User: The target is the archaeal CRISPR-associated endoribonuclease Cas2.

Target sequence: MYVIIVYDVSVDKVSKLCQFLRQYLFWVQNSVFEGDLTESELKTVEIGIKRIIDEKKDCVIIYKILRGDILKKQHIGIRKSEPSSII

Starting minibinder: GLKELFKYFSSYPEYREMREEIRKDFGGKGDREEYFIVLAKFIEGFAKAVIKAANAKDEEEAERVFKEFLEDFRKELEEFKKEWEERKKNQ

Co-folded model of the target and the binder:
Amino acid sequence: MYVIIVYDVSVDKVSKLCQFLRQYLFWVQNSVFEGDLTESELKTVEIGIKRIIDEKKDCVIIYKILRGDILKKQHIGIRKSEPSSII
Amino acid sequence: GLKELFKYFSSYPEYREMREEIRKDFGGKGDREEYFIVLAKFIEGFAKAVIKAANAKDEEEAERVFKEFLEDFRKELEEFKKEWEERKKNQ
Repeated sequence: MYVIIVYDVSVDKVSKLCQFLRQYLFWVQNSVFEGDLTESELKTVEIGIKRIIDEKKDCVIIYKILRGDILKKQHIGIRKSEPSSII
Repeated sequence: GLKELFKYFSSYPEYREMREEIRKDFGGKGDREEYFIVLAKFIEGFAKAVIKAANAKDEEEAERVFKEFLEDFRKELEEFKKEWEERKKNQ
């Protein structure tokens, strides 16, 4: 599956997170990694992210693209407020 | 496949320009949270656009789909900027 990871993590964690993610994914730009992962590799990446970040302060979003037509979104850590306040 | 389309569209000058605009407008002092929110929305929209382009009937339609995404997101970015400025005024 194709995976895109966007993150907002504290300065003291960003280097370790990037070193870890580079083992599985390609750095695209600041705060973004992407690439192909197997289900097993995705599980390993999820576990590693949770081990590295502080889930009470940090946020990671994982976009998963299945068969080229299904986009799934997963959050790890806190959820950030969105600017849309109109219901 | 999708990997090649992601690489192809990631190299678009208009895509790179919009990424840089987002960084400049929202990646400033004390705006880290706003940058993340806008960046995540842009990446989500980009992924949806590439998926739609991958299901296009031909390469010409795929190009059209992606360019429409860029135009649509620019409008959303302008709306987001207005909404954000309004929130700052009320603080």

Every structure and every effect on binding discussed here comes from computation, not experiment.

The first mutant changes binder phenylalanine 6 to lysine and isoleucine 43 to arginine. Phe6 rests on the target's Tyr2, Ile4 and Ile65, and Ile43 on its Ile4, Val6, Val32 and Tyr63. Does predicted binding rise?

Advisor: No, it falls sharply, and the binder can no longer be placed reliably. These target strands offer a hydrophobic surface, where burying a charge is probably costly, though either mutation could be responsible.

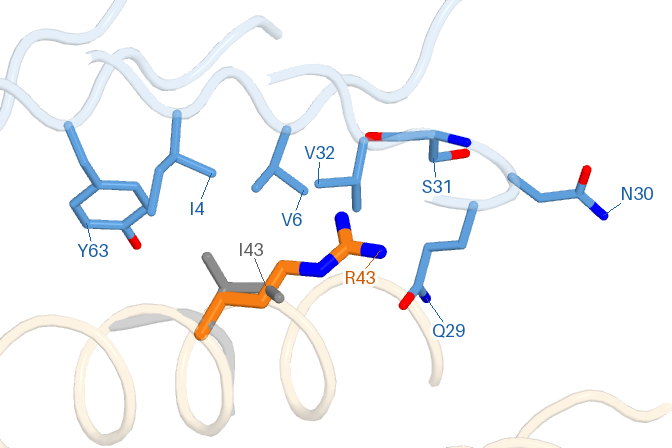
Isoleucine 43 to arginine, overlaid on the earlier pose, with the old side chain gray, the new one orange, and target residues including Ile4, Val6, Val32 and Tyr63 blue. In every panel, a dashed line is a polar contact in that particular model; a bond that most other predictions lack is treated as absent in the text.

User: Binder Leu39 touches target Val6 and Val32, while Lys41 grazes target Pro83. Is the target predicted to be bound less tightly after changing leucine 39 to serine and lysine 41 to asparagine?

Advisor: Yes, less tightly. Ser39 keeps no stable contact, while Asn41 settles against Pro83. The lost hydrophobic packing need not be the cause, since a positive charge disappears too.

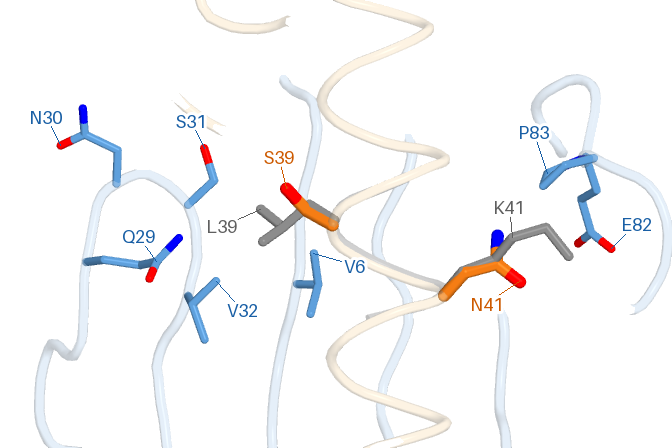
Leucine 39 to serine and lysine 41 to asparagine, near target Val6, Val32, Glu82 and Pro83.

User: Binder Phe36 nestles among target Val6, Tyr7, Asp8, Cys59, Ile61 and Lys80; binder Phe80 has no lasting contact. Would changing phenylalanine 36 to alanine and phenylalanine 80 to tyrosine make modelled binding weaker or stronger?

Advisor: Much weaker, most likely. No dependable bound arrangement emerges. A methyl group cannot fill the space of an aromatic ring, which makes position 36 the likelier cause.

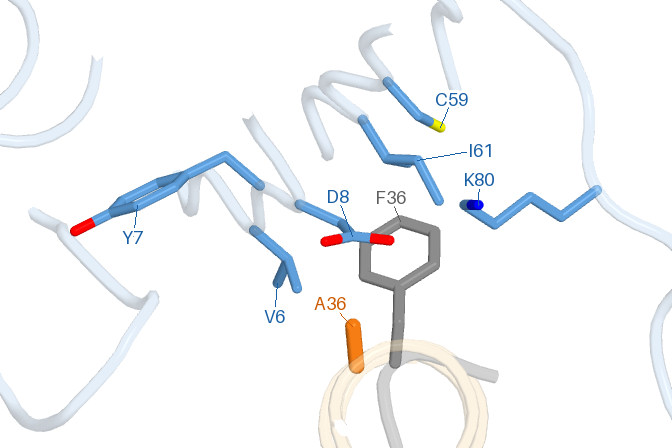
Phenylalanine 36 to alanine, among target Val6, Tyr7, Asp8, Cys59, Ile61 and Lys80.

User: Binder Glu44 lies against target Tyr63, hydrogen-bonds to it and forms a salt bridge with target Lys73. Arg87 has no regular target partner. Is binding expected to be better or worse after changing glutamate 44 to phenylalanine and arginine 87 to leucine?

Advisor: Far worse, apparently, and the binder's position becomes uncertain. Phenylalanine can supply neither the hydrogen bond nor the charge pairing, which may explain the loss.

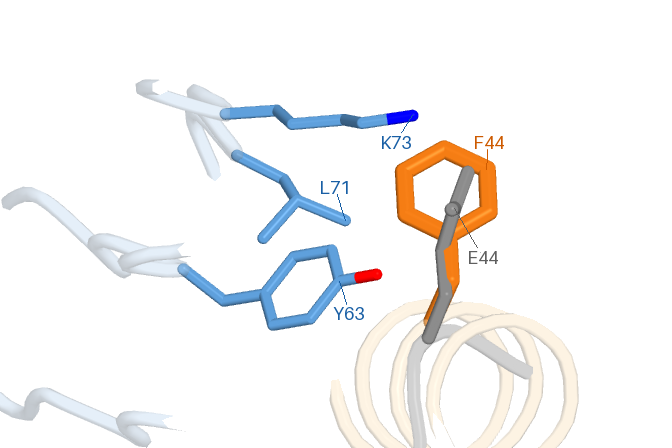
Glutamate 44 to phenylalanine, beside target Tyr63, Leu71 and Lys73.

User: Binder Arg32 forms a salt bridge with target Asp8 and a hydrogen bond to the Val9 backbone. Which direction does computed binding move with arginine 32 to aspartate, plus leucine 39 to aspartate over target Val6 and Val32?

Advisor: Nowhere; it stays about flat, and the starting design is kept. Neither aspartate holds a contact, and binder Ile43 leaves target Ile4. New hydrogen bonds may compensate, from binder Arg19 to the target's Asn30 backbone and from binder Glu83 to target Ser84.

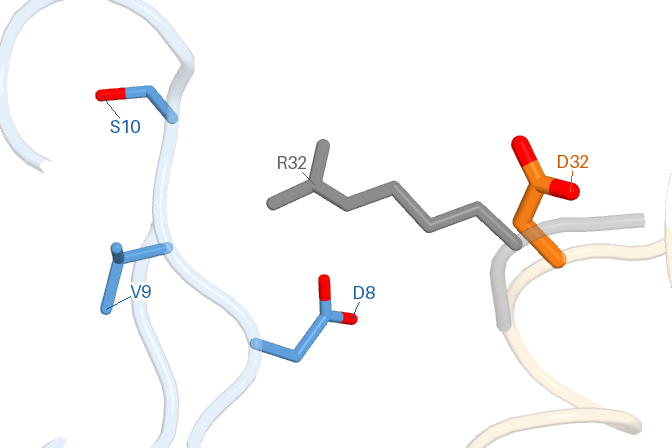
Arginine 32 to aspartate, beside target Asp8, Val9 and Ser10.

User: Take phenylalanine 36 to glycine, removing the ring beside target Val6, Cys59 and Ile61, with arginine 87 to aspartate, outside the contacts. Is that predicted to be harmful or helpful?

Advisor: Very harmful, apparently. The model finds no convincing complex. Glycine probably leaves the ring's site empty, and its flexibility may also destabilize the binder's third helix.

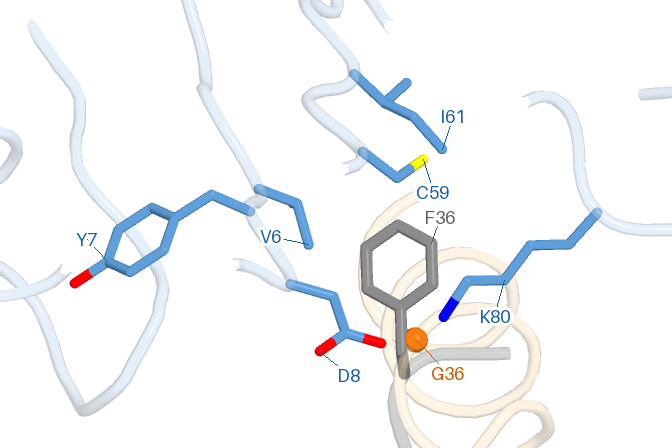
Phenylalanine 36 to glycine, with target residues including Val6, Cys59 and Ile61.

User: Binder Arg32 engages target Asp8 and Val9, whereas binder Glu83 has no consistent contact. Determine whether predicted binding rises after changing arginine 32 to asparagine and glutamate 83 to lysine.

Advisor: No, it stays roughly flat, so neither mutation is kept. Asn32 only brushes Asp8, and Lys83 finds no partner. The salt bridge seems dispensable, perhaps because water satisfies those charges nearly as well.

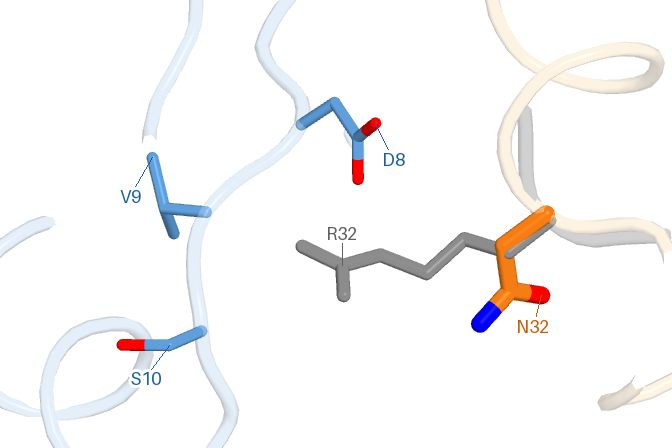
Arginine 32 to asparagine, near target Asp8, Val9 and Ser10.

User: Binder Glu33 leans on target Lys80, and Glu44 pairs with target Tyr63 and Lys73. Will the modelled complex be less tight after changing glutamate 33 to lysine and glutamate 44 to methionine?

Advisor: Yes, far less tight, with no trustworthy placement. Lys33 may repel Lys80, and methionine cannot balance the charge of Lys73. Either could account for the drop.

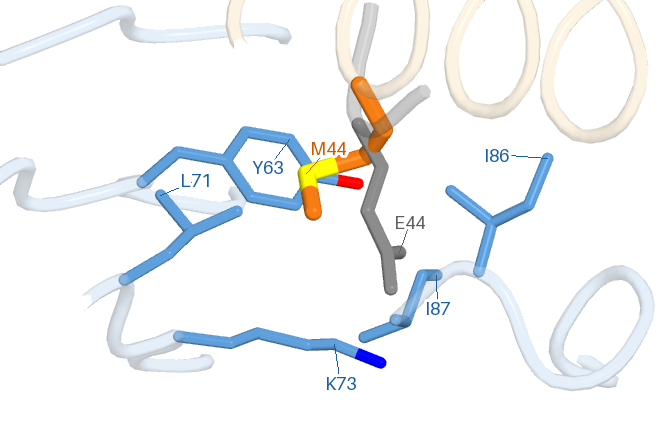
Glutamate 44 to methionine, with target Tyr63, Leu71, Lys73, Ile86 and Ile87.

User: Binder Lys48 touches target Leu71, and Asn55 skims target Gly68 and Asp69. With lysine 48 to phenylalanine and asparagine 55 to tyrosine, would predicted binding be weaker than in the best design so far, or stronger?

Advisor: Weaker, most likely. Phe48 still meets Leu71, Tyr55 rests on Asp69, and binder Phe73 reaches target Ile87. These added contacts do not explain the decline.

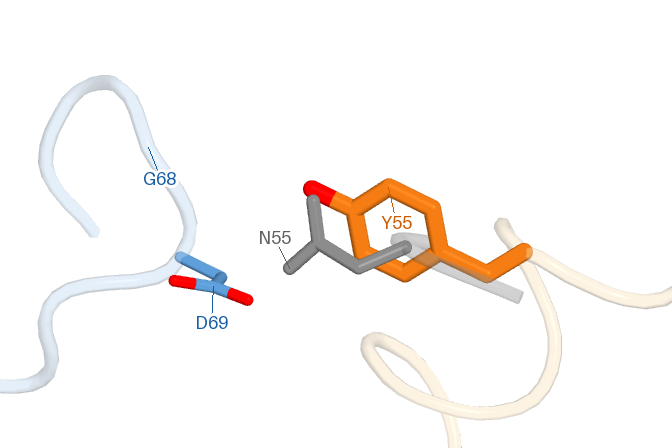
Asparagine 55 to tyrosine, beside target Gly68 and Asp69.

User: Consider phenylalanine 36 to leucine, in the site around target Val6 and Ile61, with phenylalanine 80 to methionine, where there is no stable contact. Should we expect better or worse binding?

Advisor: Worse, the prediction suggests. Leu36 keeps target Asp8, Cys59, Ile61 and Lys80 but misses Val6 and Tyr7. Binder Leu2 and Leu39 lose target Ile65 and Val32 respectively, although Arg19 gains a hydrogen bond to the target's Asn30 backbone. Leucine probably replaces only part of the ring's broad surface.

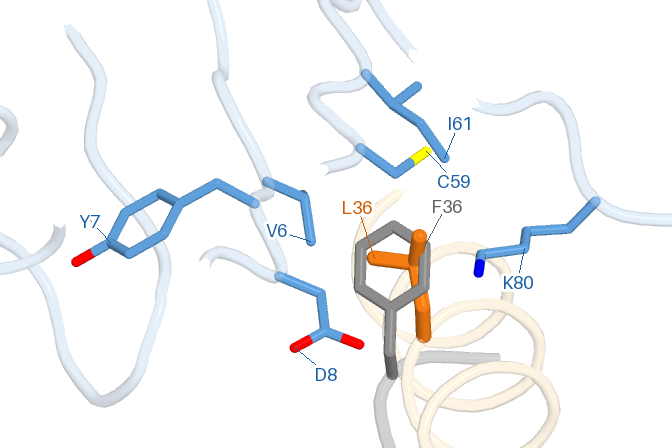
Phenylalanine 36 to leucine, among target Val6, Tyr7, Asp8, Cys59, Ile61 and Lys80.

User: Binder Arg32 meets target Asp8 and Val9, and Ile51 sits against target Ile65 and Asp69. Which direction does computed binding move with arginine 32 to valine and isoleucine 51 to leucine?

Advisor: Downward. Val32 hardly reaches Asp8, while Leu51 keeps both partners. Other mutants tolerate losing the arginine, so valine's poor helix propensity or leucine's different shape may matter; the contacts do not settle it.

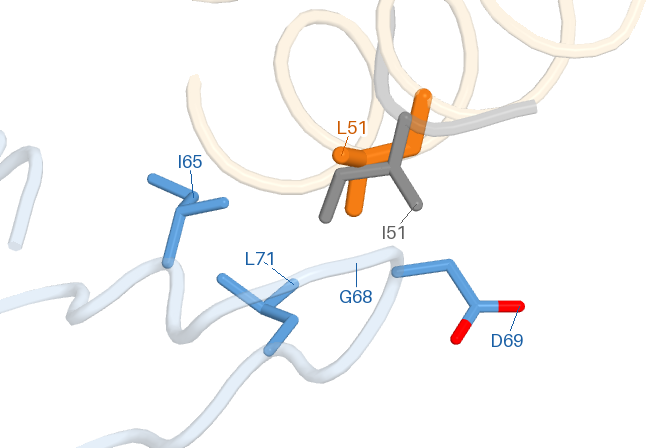
Isoleucine 51 to leucine, near target Ile65, Gly68, Asp69 and Leu71.

User: Take glutamate 44 to leucine, at the contact with target Tyr63 and Lys73, and glutamate 83 to leucine, at an unengaged position. Is the predicted effect harmful or helpful?

Advisor: Very harmful, apparently, leaving no reliable structure to inspect. Like phenylalanine and methionine, leucine removes the carboxylate at position 44, so hydrophobic bulk looks like a poor substitute.

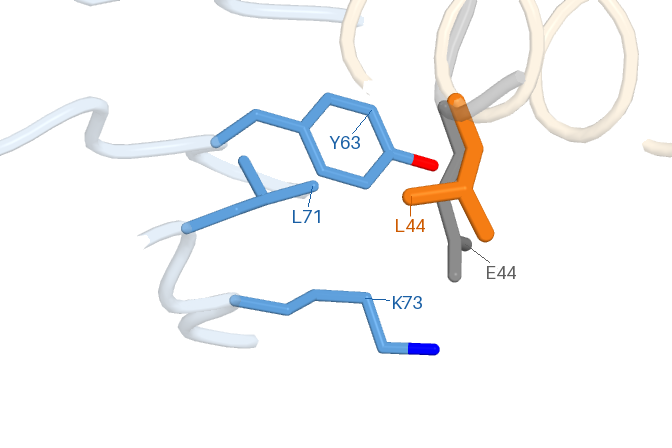
Glutamate 44 to leucine, beside target Tyr63, Leu71 and Lys73.

User: Binder Ala40 hydrogen-bonds through its backbone to target Tyr63, which Glu44 also holds. Does modelled binding rise after changing alanine 40 to isoleucine and glutamate 44 to isoleucine?

Advisor: No, it falls steeply, and no clear binding mode remains. Losing the carboxylate may suffice, though Ile40 could also crowd Tyr63. The starting sequence remains the best design so far.

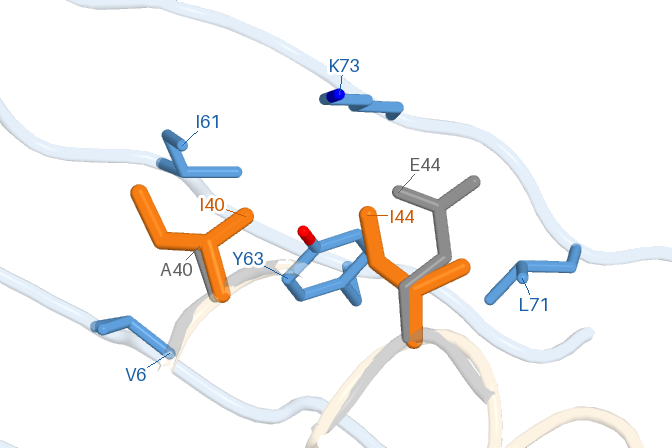
Alanine 40 and glutamate 44 to isoleucine, overlaid on the earlier pose near target Val6, Ile61, Tyr63 and Lys73.

User: Binder Ser10 has no regular partner, and Ala40 has that backbone bond to target Tyr63. Is the target predicted to be bound less tightly after changing serine 10 to arginine and alanine 40 to serine?

Advisor: No, far more tightly, and both mutations carry forward. Arg10 lies against target Val28 and forms a salt bridge with target Glu34. Ser40 retains the backbone bond, and binder Glu83 now touches target Ser85. Arginine's reach and charge plausibly extend the interface, though the two contributions cannot be separated.

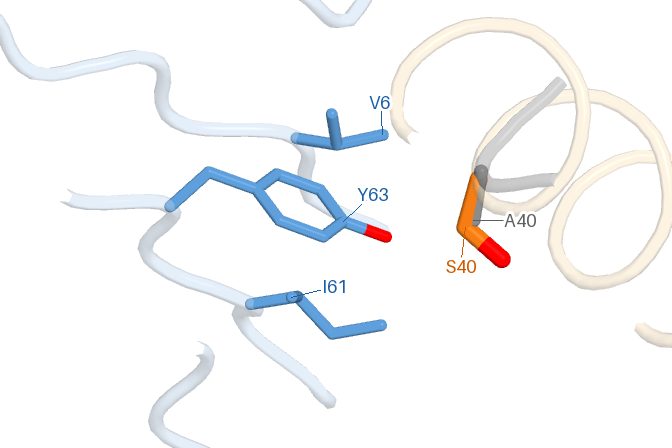
Alanine 40 to serine, beside target Val6, Ile61 and Tyr63.

User: In this design, binder Arg19 rests on target Gln29, while binder Arg23 makes no lasting contact. Would changing arginine 19 to glutamine and arginine 23 to lysine make computed binding weaker or stronger?

Advisor: Stronger, most likely, making this the best design so far. Gln19 hydrogen-bonds to Gln29, and Lys23 stays unengaged. Two amides can pair without burying a charge, which may help, but neither mutation is tested alone.

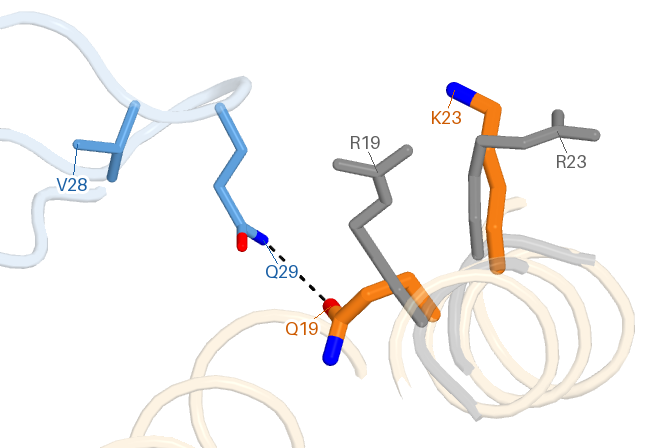
Arginine 19 to glutamine and arginine 23 to lysine, with target Val28 and Gln29.

User: Binder Glu33 touches target Lys80, and Ala47 touches target Leu71. Is binding expected to be better or worse after changing glutamate 33 to arginine and alanine 47 to leucine?

Advisor: Far worse, apparently. Arg33 puts a positive charge beside Lys80, while Leu47 reaches target Ile4, Tyr63 and Leu71. Despite some gains elsewhere, binder Leu2, Phe6 and Arg10 lose target Tyr2, Ile65 and Val28 respectively. Charge repulsion, or leucine nudging the first helix aside, could be responsible.

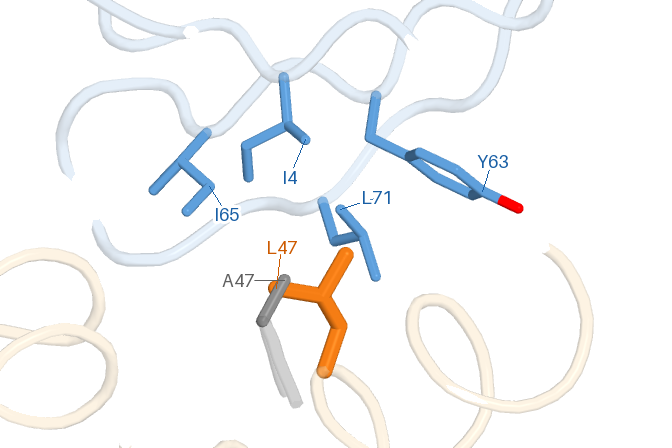
Alanine 47 to leucine, among target Ile4, Tyr63, Ile65 and Leu71.

User: Binder Lys7 has no stable contact, and Leu39 now rests on target Val6. Which direction does predicted binding move with lysine 7 to histidine and leucine 39 to asparagine?

Advisor: Nowhere much, and neither mutation is kept. His7 stays unengaged, Asn39 only skims target Val6, Gln29, Asn30 and Val32, and binder Ile43 loses target Ile4. Position 39 may tolerate polar residues because it borders polar ones on the target.

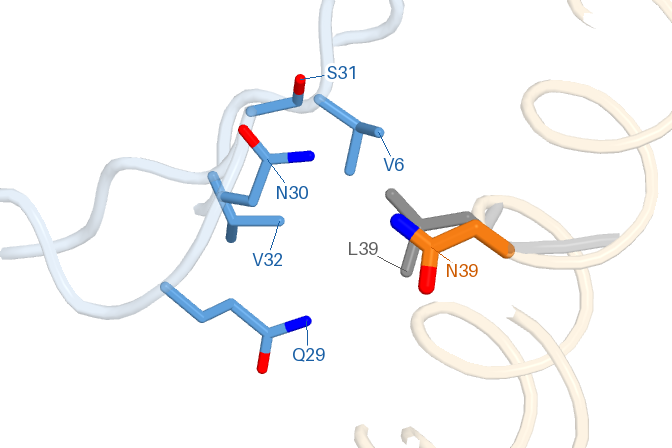
Leucine 39 to asparagine, near target Val6, Gln29, Asn30, Ser31 and Val32.

User: Neither binder Lys23 nor Gly27 consistently meets the target. Is changing lysine 23 to tyrosine and glycine 27 to leucine predicted to be harmful or helpful?

Advisor: Helpful, apparently, and both are kept. Tyr23 settles against target Asn30, which Leu27 grazes. Binder Tyr35 and Glu44 gain hydrogen bonds to target Asn30 and Tyr63 respectively, although Gln19 loses its bond to target Gln29 and Ile43 leaves target Ile4. The ring may cover the Asn30 loop while leucine steadies the binder's second helix.

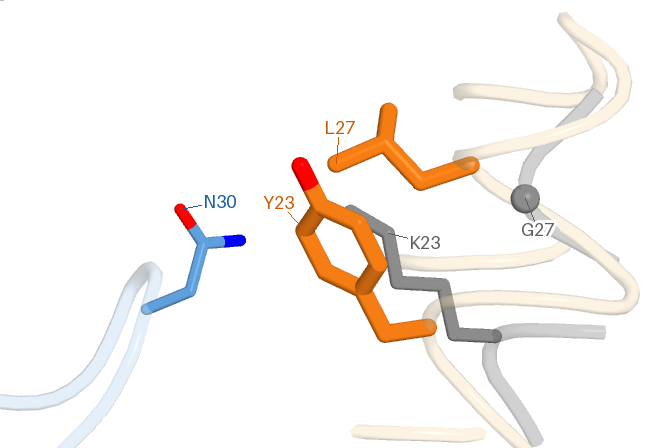
Lysine 23 to tyrosine and glycine 27 to leucine, beside target Asn30.

User: Which design is best overall, and what does this target want from a binder?

Advisor: That last mutant, predicted to bind far better than the start. It carries Arg10, Gln19, Tyr23, Leu27 and Ser40.

Final sequence: GLKELFKYFRSYPEYREMQEEIYKDFLGKGDREEYFIVLSKFIEGFAKAVIKAANAKDEEEAERVFKEFLEDFRKELEEFKKEWEERKKNQ

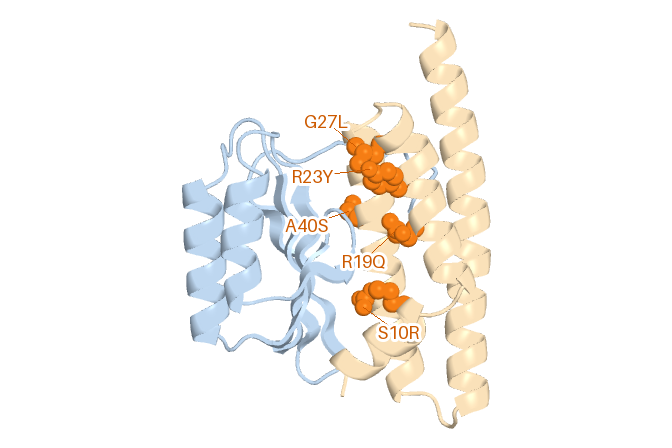
The final complex, with the target pale blue, the binder pale orange, and side chains that differ from the start as orange spheres.

The predictions favor hydrophobic side chains against the target's strands: an aromatic ring at binder position 36, and probably Phe6 and Ile43. They also favor glutamate at 44, facing target Tyr63 and Lys73, and small residues at 40 and 47. The gains come in pairs: Arg10, reaching target Glu34, with Ser40; Gln19 with Lys23; then Tyr23 with Leu27 beside target Asn30. Positions 32 and 39 tolerate some polar replacements.

They disfavor charges at 6 and 43, smaller residues at 36, hydrophobic residues at 44, and a positive charge at 33 beside target Lys80. Because every mutant changes two positions, each of these preferences remains an inference.